Designing an antibody Fv against RamA

The target is a RamA family transcriptional regulator from Enterobacteriaceae, involved in controlling antibiotic efflux. The site spans its N-terminal helices, the loop between them and a neighbouring patch from later in the chain.

Target sequence: MNFSALVVESIADWIDHNIHQPLRIEEVARYAGYSKWHFQRLFLECKGTSLGRYIRERKLCLAAEDLRNTQERIVDISMKYGFESQQTFNRLFTRNFSLSPGNYRKQQAKTHR

Starting antibody: VH: EVQLLESGGGLVQPGGSLRLSCAASGFTFSESQMSWVRQAPGKGLEWVSSIYSGRGVTYYADSVKGRFTISRDNSKNTLYLQMNSLRAEDTAVYYCARIEYKGPVVLTFKWVWGQGTTVTVSS VL: QAVLTQPASLSASPGASASLTCTLRSGISVGGSFIYWYQQKPGSPPQYLLRYLSDSVKQQGSGVPSRFSGSKDASANAGILLISGLQSEDEADYYCMIKHRMGYVFGGGTKLTVL

The two are predicted to dock like this:
Amino acid sequence: MNFSALVVESIADWIDHNIHQPLRIEEVARYAGYSKWHFQRLFLECKGTSLGRYIRERKLCLAAEDLRNTQERIVDISMKYGFESQQTFNRLFTRNFSLSPGNYRKQQAKTHR
Amino acid sequence: EVQLLESGGGLVQPGGSLRLSCAASGFTFSESQMSWVRQAPGKGLEWVSSIYSGRGVTYYADSVKGRFTISRDNSKNTLYLQMNSLRAEDTAVYYCARIEYKGPVVLTFKWVWGQGTTVTVSS
Amino acid sequence: QAVLTQPASLSASPGASASLTCTLRSGISVGGSFIYWYQQKPGSPPQYLLRYLSDSVKQQGSGVPSRFSGSKDASANAGILLISGLQSEDEADYYCMIKHRMGYVFGGGTKLTVL
């Protein structure tokens, strides 16, 4: 068993499925024998992206699913995933998907006709 | 030490309503993701709904969307499932479940289950 | 098409091995999925057995005997629960589960009979 890989993949899985939970990464890292800072470095090495970026990108992907599959207002989706404002959400979403949240939803509706 | 105790099951006619409760103890309820899972007689397990801590975000299986509402009261350490417009296919044992991410060596994902409460929907 | 497919039943002799499969729907790769396994005996809630992502990323449930193990068959797009050295108390229903989207999906379950 590769203990470092088990820890990193277990925490990534936890993040993916607990994105709306208060994320207590320091407590989880401590149980695995790592400081918060050591864990962030290990996570970067194993996953190829920083912990913070991983979490943000997962939130944006889930928000994209909500845009495709629901009629929730864009402001409500931004609040659901804990973005500071709709402006911040729109900027980060557009950087990640090359479309604003509104245009993303519109394009996906045309594609799924 | 962790205890989940479901109640509120019973016999109800189609179209009726029922509210299930799950009393929780032995862990910090307000910080836990909670779920309902059901099992019809002689059938497999079906996830019904989940509710997150914090902002209380909820998700539902397609089979119950629009009819069931999951909720929680952190001051009473209690999880609820409001079931409306009940159908015969909703007949099942309903389990309260908690997701646990704690272990002696490495983070362990598992569901901790209550004993269940039986809901029967029939004329 | 069901997200997870399990055979309805399986029989094996005491002391033999049983290989229980859990096949994922086309479009969901078994390679990227943690496969969770549960045992359920009559009149009881399900009990967590183990989860498996890869040989380097897997976890046994507390108190679960080592004769229970997980694996995958990538060519069949399936998770596998192997039970070796079968004992009469292993007679039970066995469910696989994955996280899918923001919910959970269980297989239909396999009834294991130990004859």

Nothing here is measured in a laboratory: the structures are computed, and each effect is judged from the predicted interface. Antibody residues carry H: for the heavy chain or L: for the light chain, numbered sequentially along each, while target residues have no prefix. Each variant is made from the best design so far, called the parent sequence, and compared with it.

Is L:S56I a gain or a loss for predicted binding? Seemingly neither. The CDR-L2 serine only grazes M1, N2 and L6, and isoleucine likewise just brushes N2 and L6. The added hydrophobic bulk apparently finds little to bury against, and the parent sequence stays.

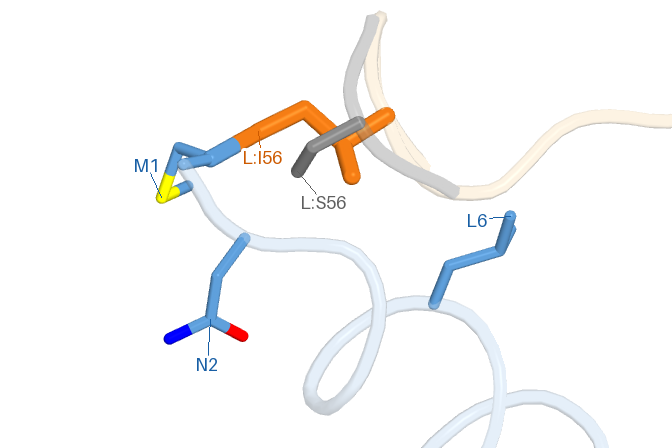
L:S56I is shown near M1, N2 and L6, with the old side chain gray, the new one orange and target residues blue. The close-ups each come from a single predicted structure, whose polar contacts are dashed; the text goes by what most predictions agree on, which may be fewer bonds.

Does H:Q33N sacrifice binding strength? No, strength is predicted to be preserved. In CDR-H1, glutamine lightly touches H17, N18 and Q21, whereas the shorter asparagine hydrogen-bonds to the H17 backbone. However, H:Y52 loses its own bond to that backbone, and H:E31 loses its salt bridge with R24. The changes may cancel out, and the mutation is not kept.

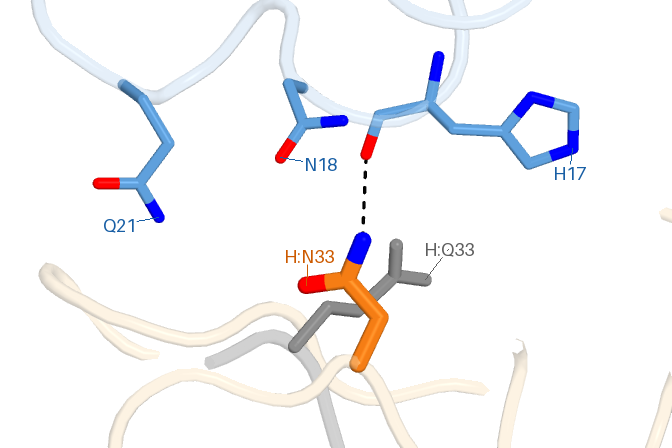
H:Q33N is shown with H17, N18 and Q21.

With H:L107D + L:R51Q + L:L53F, is binding tightened or loosened? Greatly loosened, by the look of the prediction. In the parent sequence, H:L107 of CDR-H3 rests against I11 and V28, the framework residue L:R51 bonds to S10 and pairs with D13, and L:L53 of CDR-L2 lies against E9. The variant cannot be placed reliably, so its contacts are unknown. Putting a charge on a hydrophobic patch and removing a salt bridge are both plausible causes, but neither is isolated here.

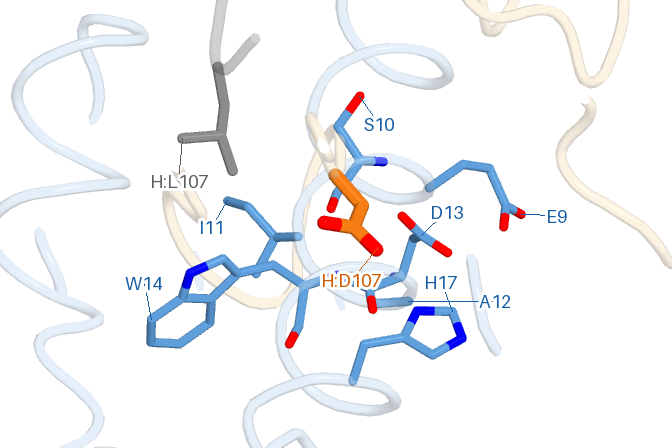
H:L107D is overlaid on the parent sequence's pose, near S10, I11, D13 and W14.

Is H:V106T + L:L53F + L:K99N likely to hurt the interaction? Yes, it is predicted to hurt it badly, and no dependable pose emerges. Threonine adds polarity where H:V106 meets the hydrophobic F3 and L6, while asparagine shortens the CDR-L3 side chain lying against H17. L:L53F appears in the previous variant too, but is not tested alone, so blame cannot be assigned.

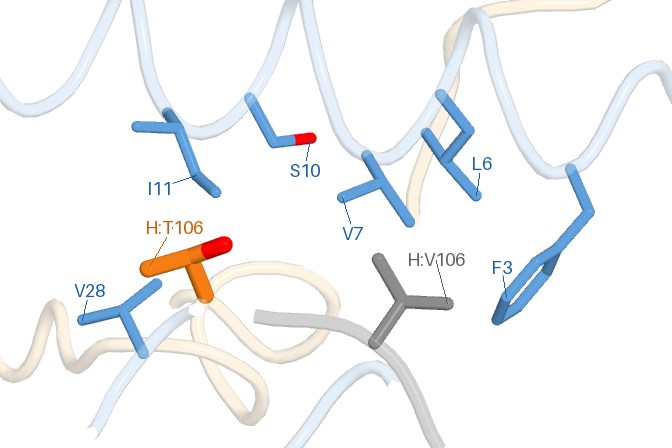
H:V106T is overlaid on the parent sequence's pose, near F3, L6, V7 and S10.

Would you call L:K99S a gain or a loss for modelled binding? Seemingly a loss. Lysine lies against H17, and serine replaces that packing with a hydrogen bond. Elsewhere, H:E31 loses its links to Q21 and R24, and H:Y52 its bond to H17. A small polar group may be a poor substitute for lysine's long side chain.

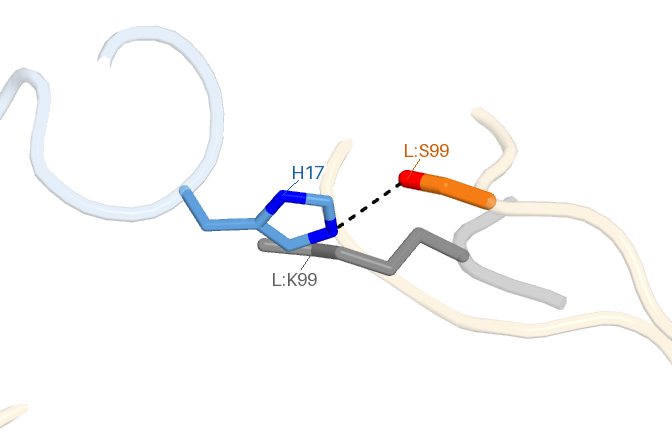
L:K99S is shown beside H17.

Does H:I99P sacrifice binding strength? No, predicted strength improves, and this variant becomes the parent sequence. Neither residue at this CDR-H3 position makes lasting contact with the target, and H:Y52 even loses its packing against N18, so the contacts do not explain the gain. Proline may restrict the base of the loop to a useful shape.

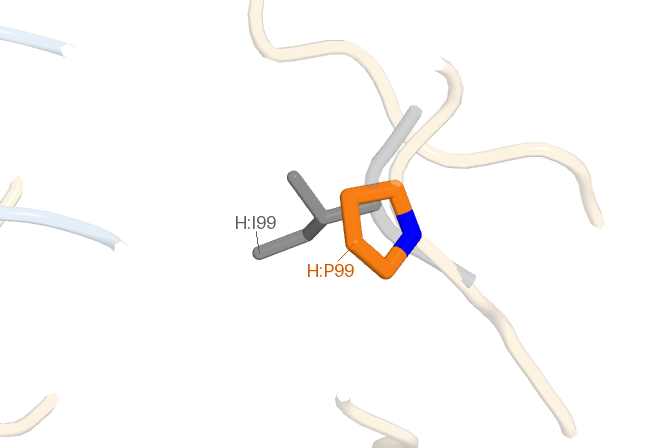
H:I99P is shown with no target residue close enough to draw.

With H:P104A + H:V105W + L:F34R, is binding tightened or loosened? Much loosened, according to the prediction. In CDR-H3, alanine keeps proline's contact with Y31 but not A32, and tryptophan merely skims Y31 and A32 where valine nestles against V7 and A32. In CDR-L1, arginine gains a salt bridge with D13 but gives up phenylalanine's packing against E9. The bond from L:R51 to S10 also disappears. Poorer overall fit may outweigh the new charge pair, though no single mutation can be blamed.

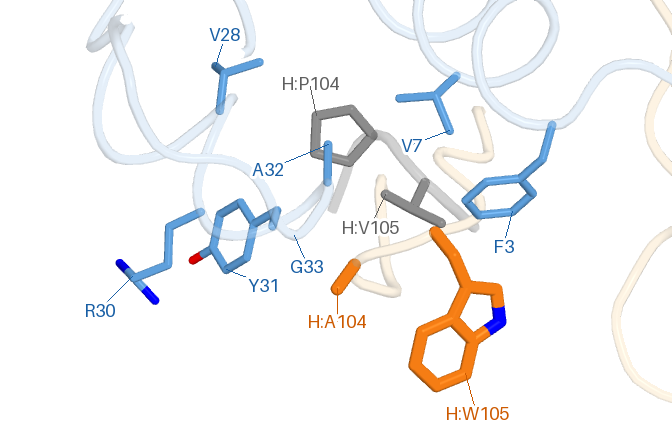
H:V105W and H:P104A are shown near F3, V7, Y31 and A32.

Could you say whether L:R51H is likely to hurt the interaction? Yes, the expected harm is severe. Arginine hydrogen-bonds to S10 and forms a salt bridge with D13, whereas the histidine variant has no trustworthy pose. Histidine is shorter and mostly uncharged, so it probably cannot do the same job. This single mutation shows how much a framework position can matter.

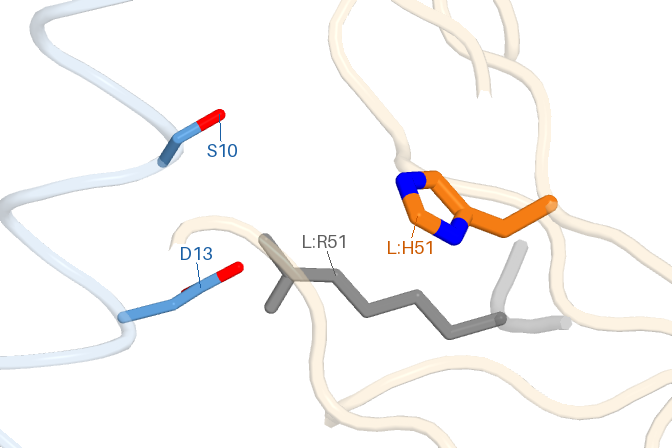
L:R51H is shown with S10 and D13.

Is H:R55K a gain or a loss for computed binding? Seemingly a wash. In CDR-H2, lysine retains arginine's hydrogen bond to the M79 backbone but not its packing against that residue, while H:Y52 regains contact with N18. Either long, basic side chain appears adequate, and arginine stays.

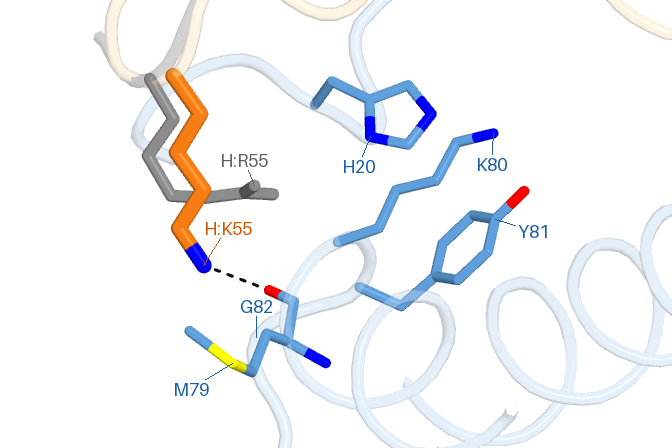
H:R55K is shown near H20, M79, K80 and Y81.

Does H:P104G + L:R51T + L:M102F sacrifice binding strength? Yes, a great deal of predicted strength is lost. The original residues contact Y31 and A32, S10 and D13, and L62, respectively, and the variant's placement is too uncertain to read. Losing L:R51 could be enough, given the histidine result, but a more flexible CDR-H3 or a rigid ring beside L62 may contribute.

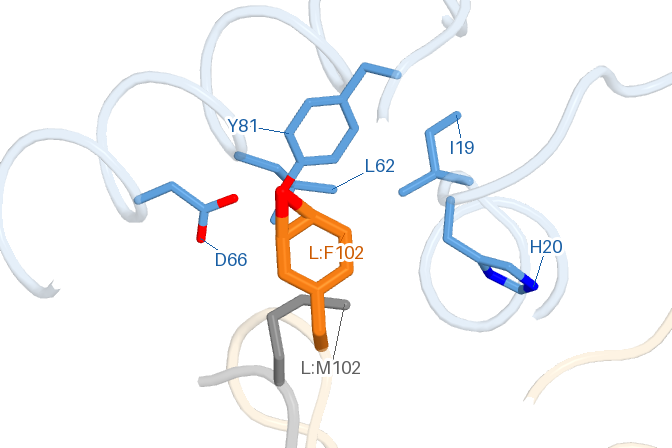
L:M102F is shown near I19, H20, L62 and Y81.

With H:S32D, is modelled binding tightened or loosened? Seemingly neither. Serine and aspartate both sit at the fringe of Q21, so the new charge in CDR-H1 has no evident partner. H:V105 picks up contact with F3 and H:L107 with V28, without a clear benefit, and the parent sequence is unchanged.

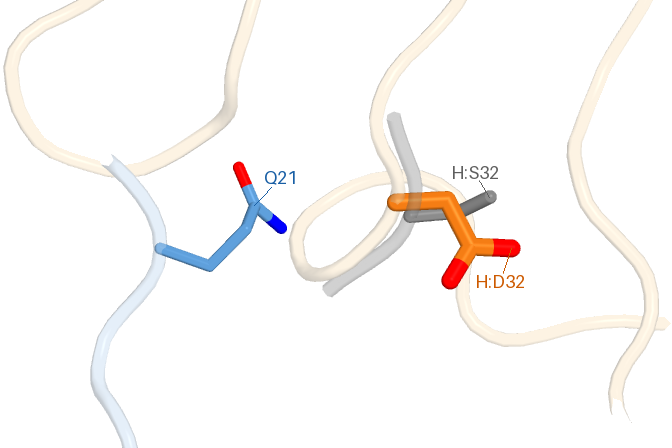
H:S32D is shown beside Q21.

Is H:G54Y likely to hurt the interaction? No, it is predicted to help, and it joins the parent sequence. The CDR-H2 glycine has no stable contact, whereas tyrosine lies against H20 and P22 in the target's loop. CDR-H3 also gains packing against F3 and V28, although H:P104 loses Y31. The likely benefit is that a large side chain covers previously unused surface.

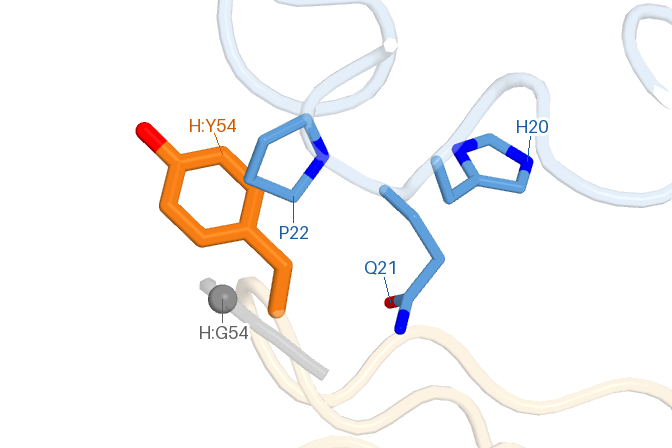
H:G54Y is shown with H20, Q21 and P22.

In your view, is H:E100Y + H:G103P + L:F34W a gain or a loss for predicted binding? Seemingly a gain, and all three mutations are carried forward. Neither H:E100 nor its replacement holds a target contact. Proline settles against Y31, which glycine only brushes, and tryptophan covers E9 and D13 as phenylalanine does. Meanwhile, H:Y54 takes over the bond to the M79 backbone from H:R55. A stiffer loop or a broader aromatic face could help, but their shares cannot be separated.

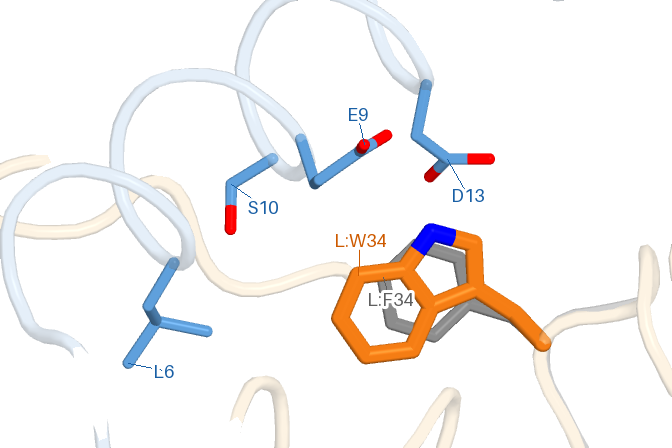
L:F34W is shown with L6, E9, S10 and D13.

Does L:R51W sacrifice binding strength? Yes, computed strength falls sharply. Arginine's hydrogen bond to S10 gives way to glancing contact with L6 and S10, and H:Y52 and H:Y54 lose their bonds to the H17 and M79 backbones. In this parent sequence arginine no longer pairs with D13, which suggests that its reach and hydrogen bonding matter beyond that salt bridge. Bulk alone does not seem to replace them.

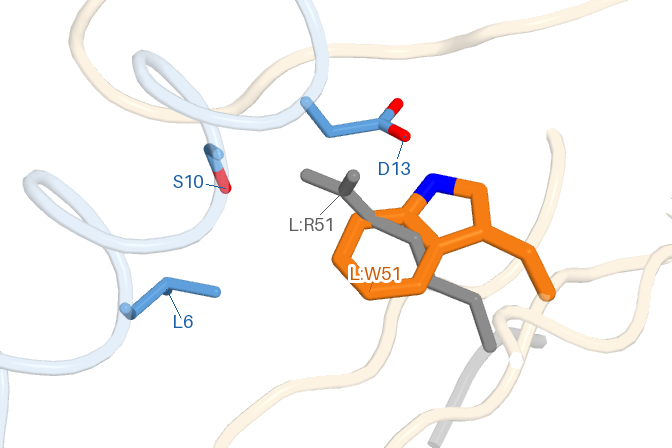
L:R51W is shown with L6, S10 and D13.

With H:Y54M, is binding tightened or loosened? Neither, by the look of the prediction, so tyrosine stays. Methionine keeps the packing and the backbone-to-backbone bond with H20, and also lies against Q21 and P22. Tyrosine's bond to M79 is lost, but H:R55 now bonds to the backbones of M79 and K80. The position appears to reward a sizeable side chain without requiring a ring.

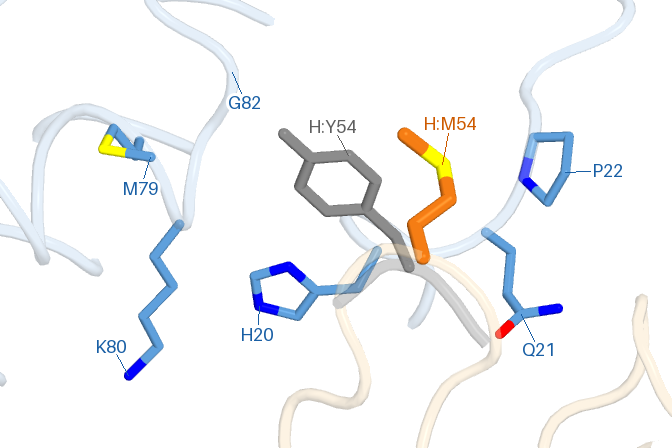
H:Y54M is shown near H20, Q21, P22 and M79.

Would you expect H:L107V to hurt the interaction? Yes, it is predicted to, and leucine is retained. Leucine fits against I11, W14 and V28, while valine makes no persistent contact, and H:Y101 also loses its hold on D13. Valine is still hydrophobic, but probably too short to reach this patch.

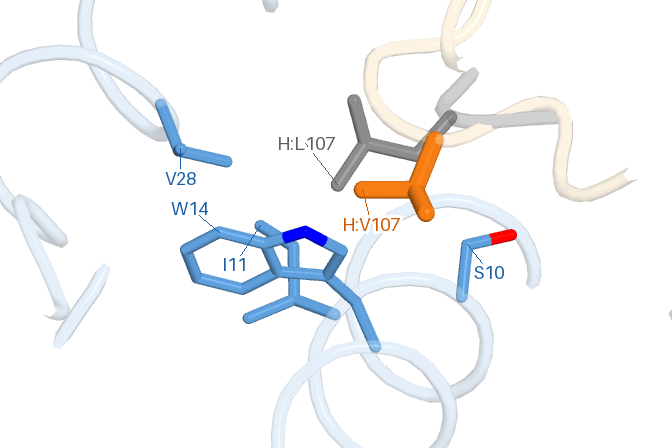
H:L107V is shown with S10, I11, W14 and V28.

The best design overall carries H:G54Y + H:I99P + H:E100Y + H:G103P + L:F34W. It is predicted to bind far better than the starting antibody, and its interface is modelled with confidence.

Final antibody: VH: EVQLLESGGGLVQPGGSLRLSCAASGFTFSESQMSWVRQAPGKGLEWVSSIYSYRGVTYYADSVKGRFTISRDNSKNTLYLQMNSLRAEDTAVYYCARPYYKPPVVLTFKWVWGQGTTVTVSS VL: QAVLTQPASLSASPGASASLTCTLRSGISVGGSWIYWYQQKPGSPPQYLLRYLSDSVKQQGSGVPSRFSGSKDASANAGILLISGLQSEDEADYYCMIKHRMGYVFGGGTKLTVL

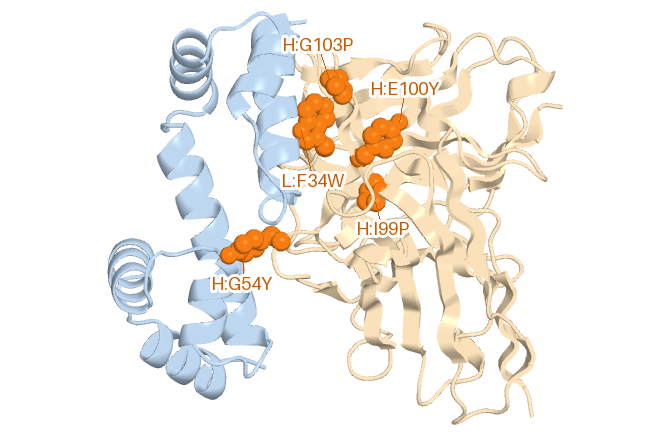
The whole final complex is shown with the target pale blue, the antibody pale orange and the mutated side chains as orange spheres.

The predictions favor a hydrophobic CDR-H3 against this target, with H:L107 long enough to reach I11, W14 and V28, and valines at H:105 and H:106 meeting F3, L6 and A32. Along the polar face of the first helix, they favor arginine at L:51 for S10, an aromatic residue at L:34 over E9 and D13, and lysine at L:99 beside D13 and H17. H:Y101 and L:Y36 add hydrogen bonds to D13.

Around the target's loop, H:E31, H:Y52, H:S53 and H:Y59 supply polar contacts, though none is tested by mutation. Here the predictions favor tyrosine or methionine at H:54 against H20, and accept arginine or lysine at H:55. They also favor proline at H:99, while H:Y100, H:P103 and L:W34 are supported only as a group. The substitutions tried at H:32, H:33 and L:56 make little difference. The clearest things to avoid are replacing L:R51 and shortening H:L107 or L:K99.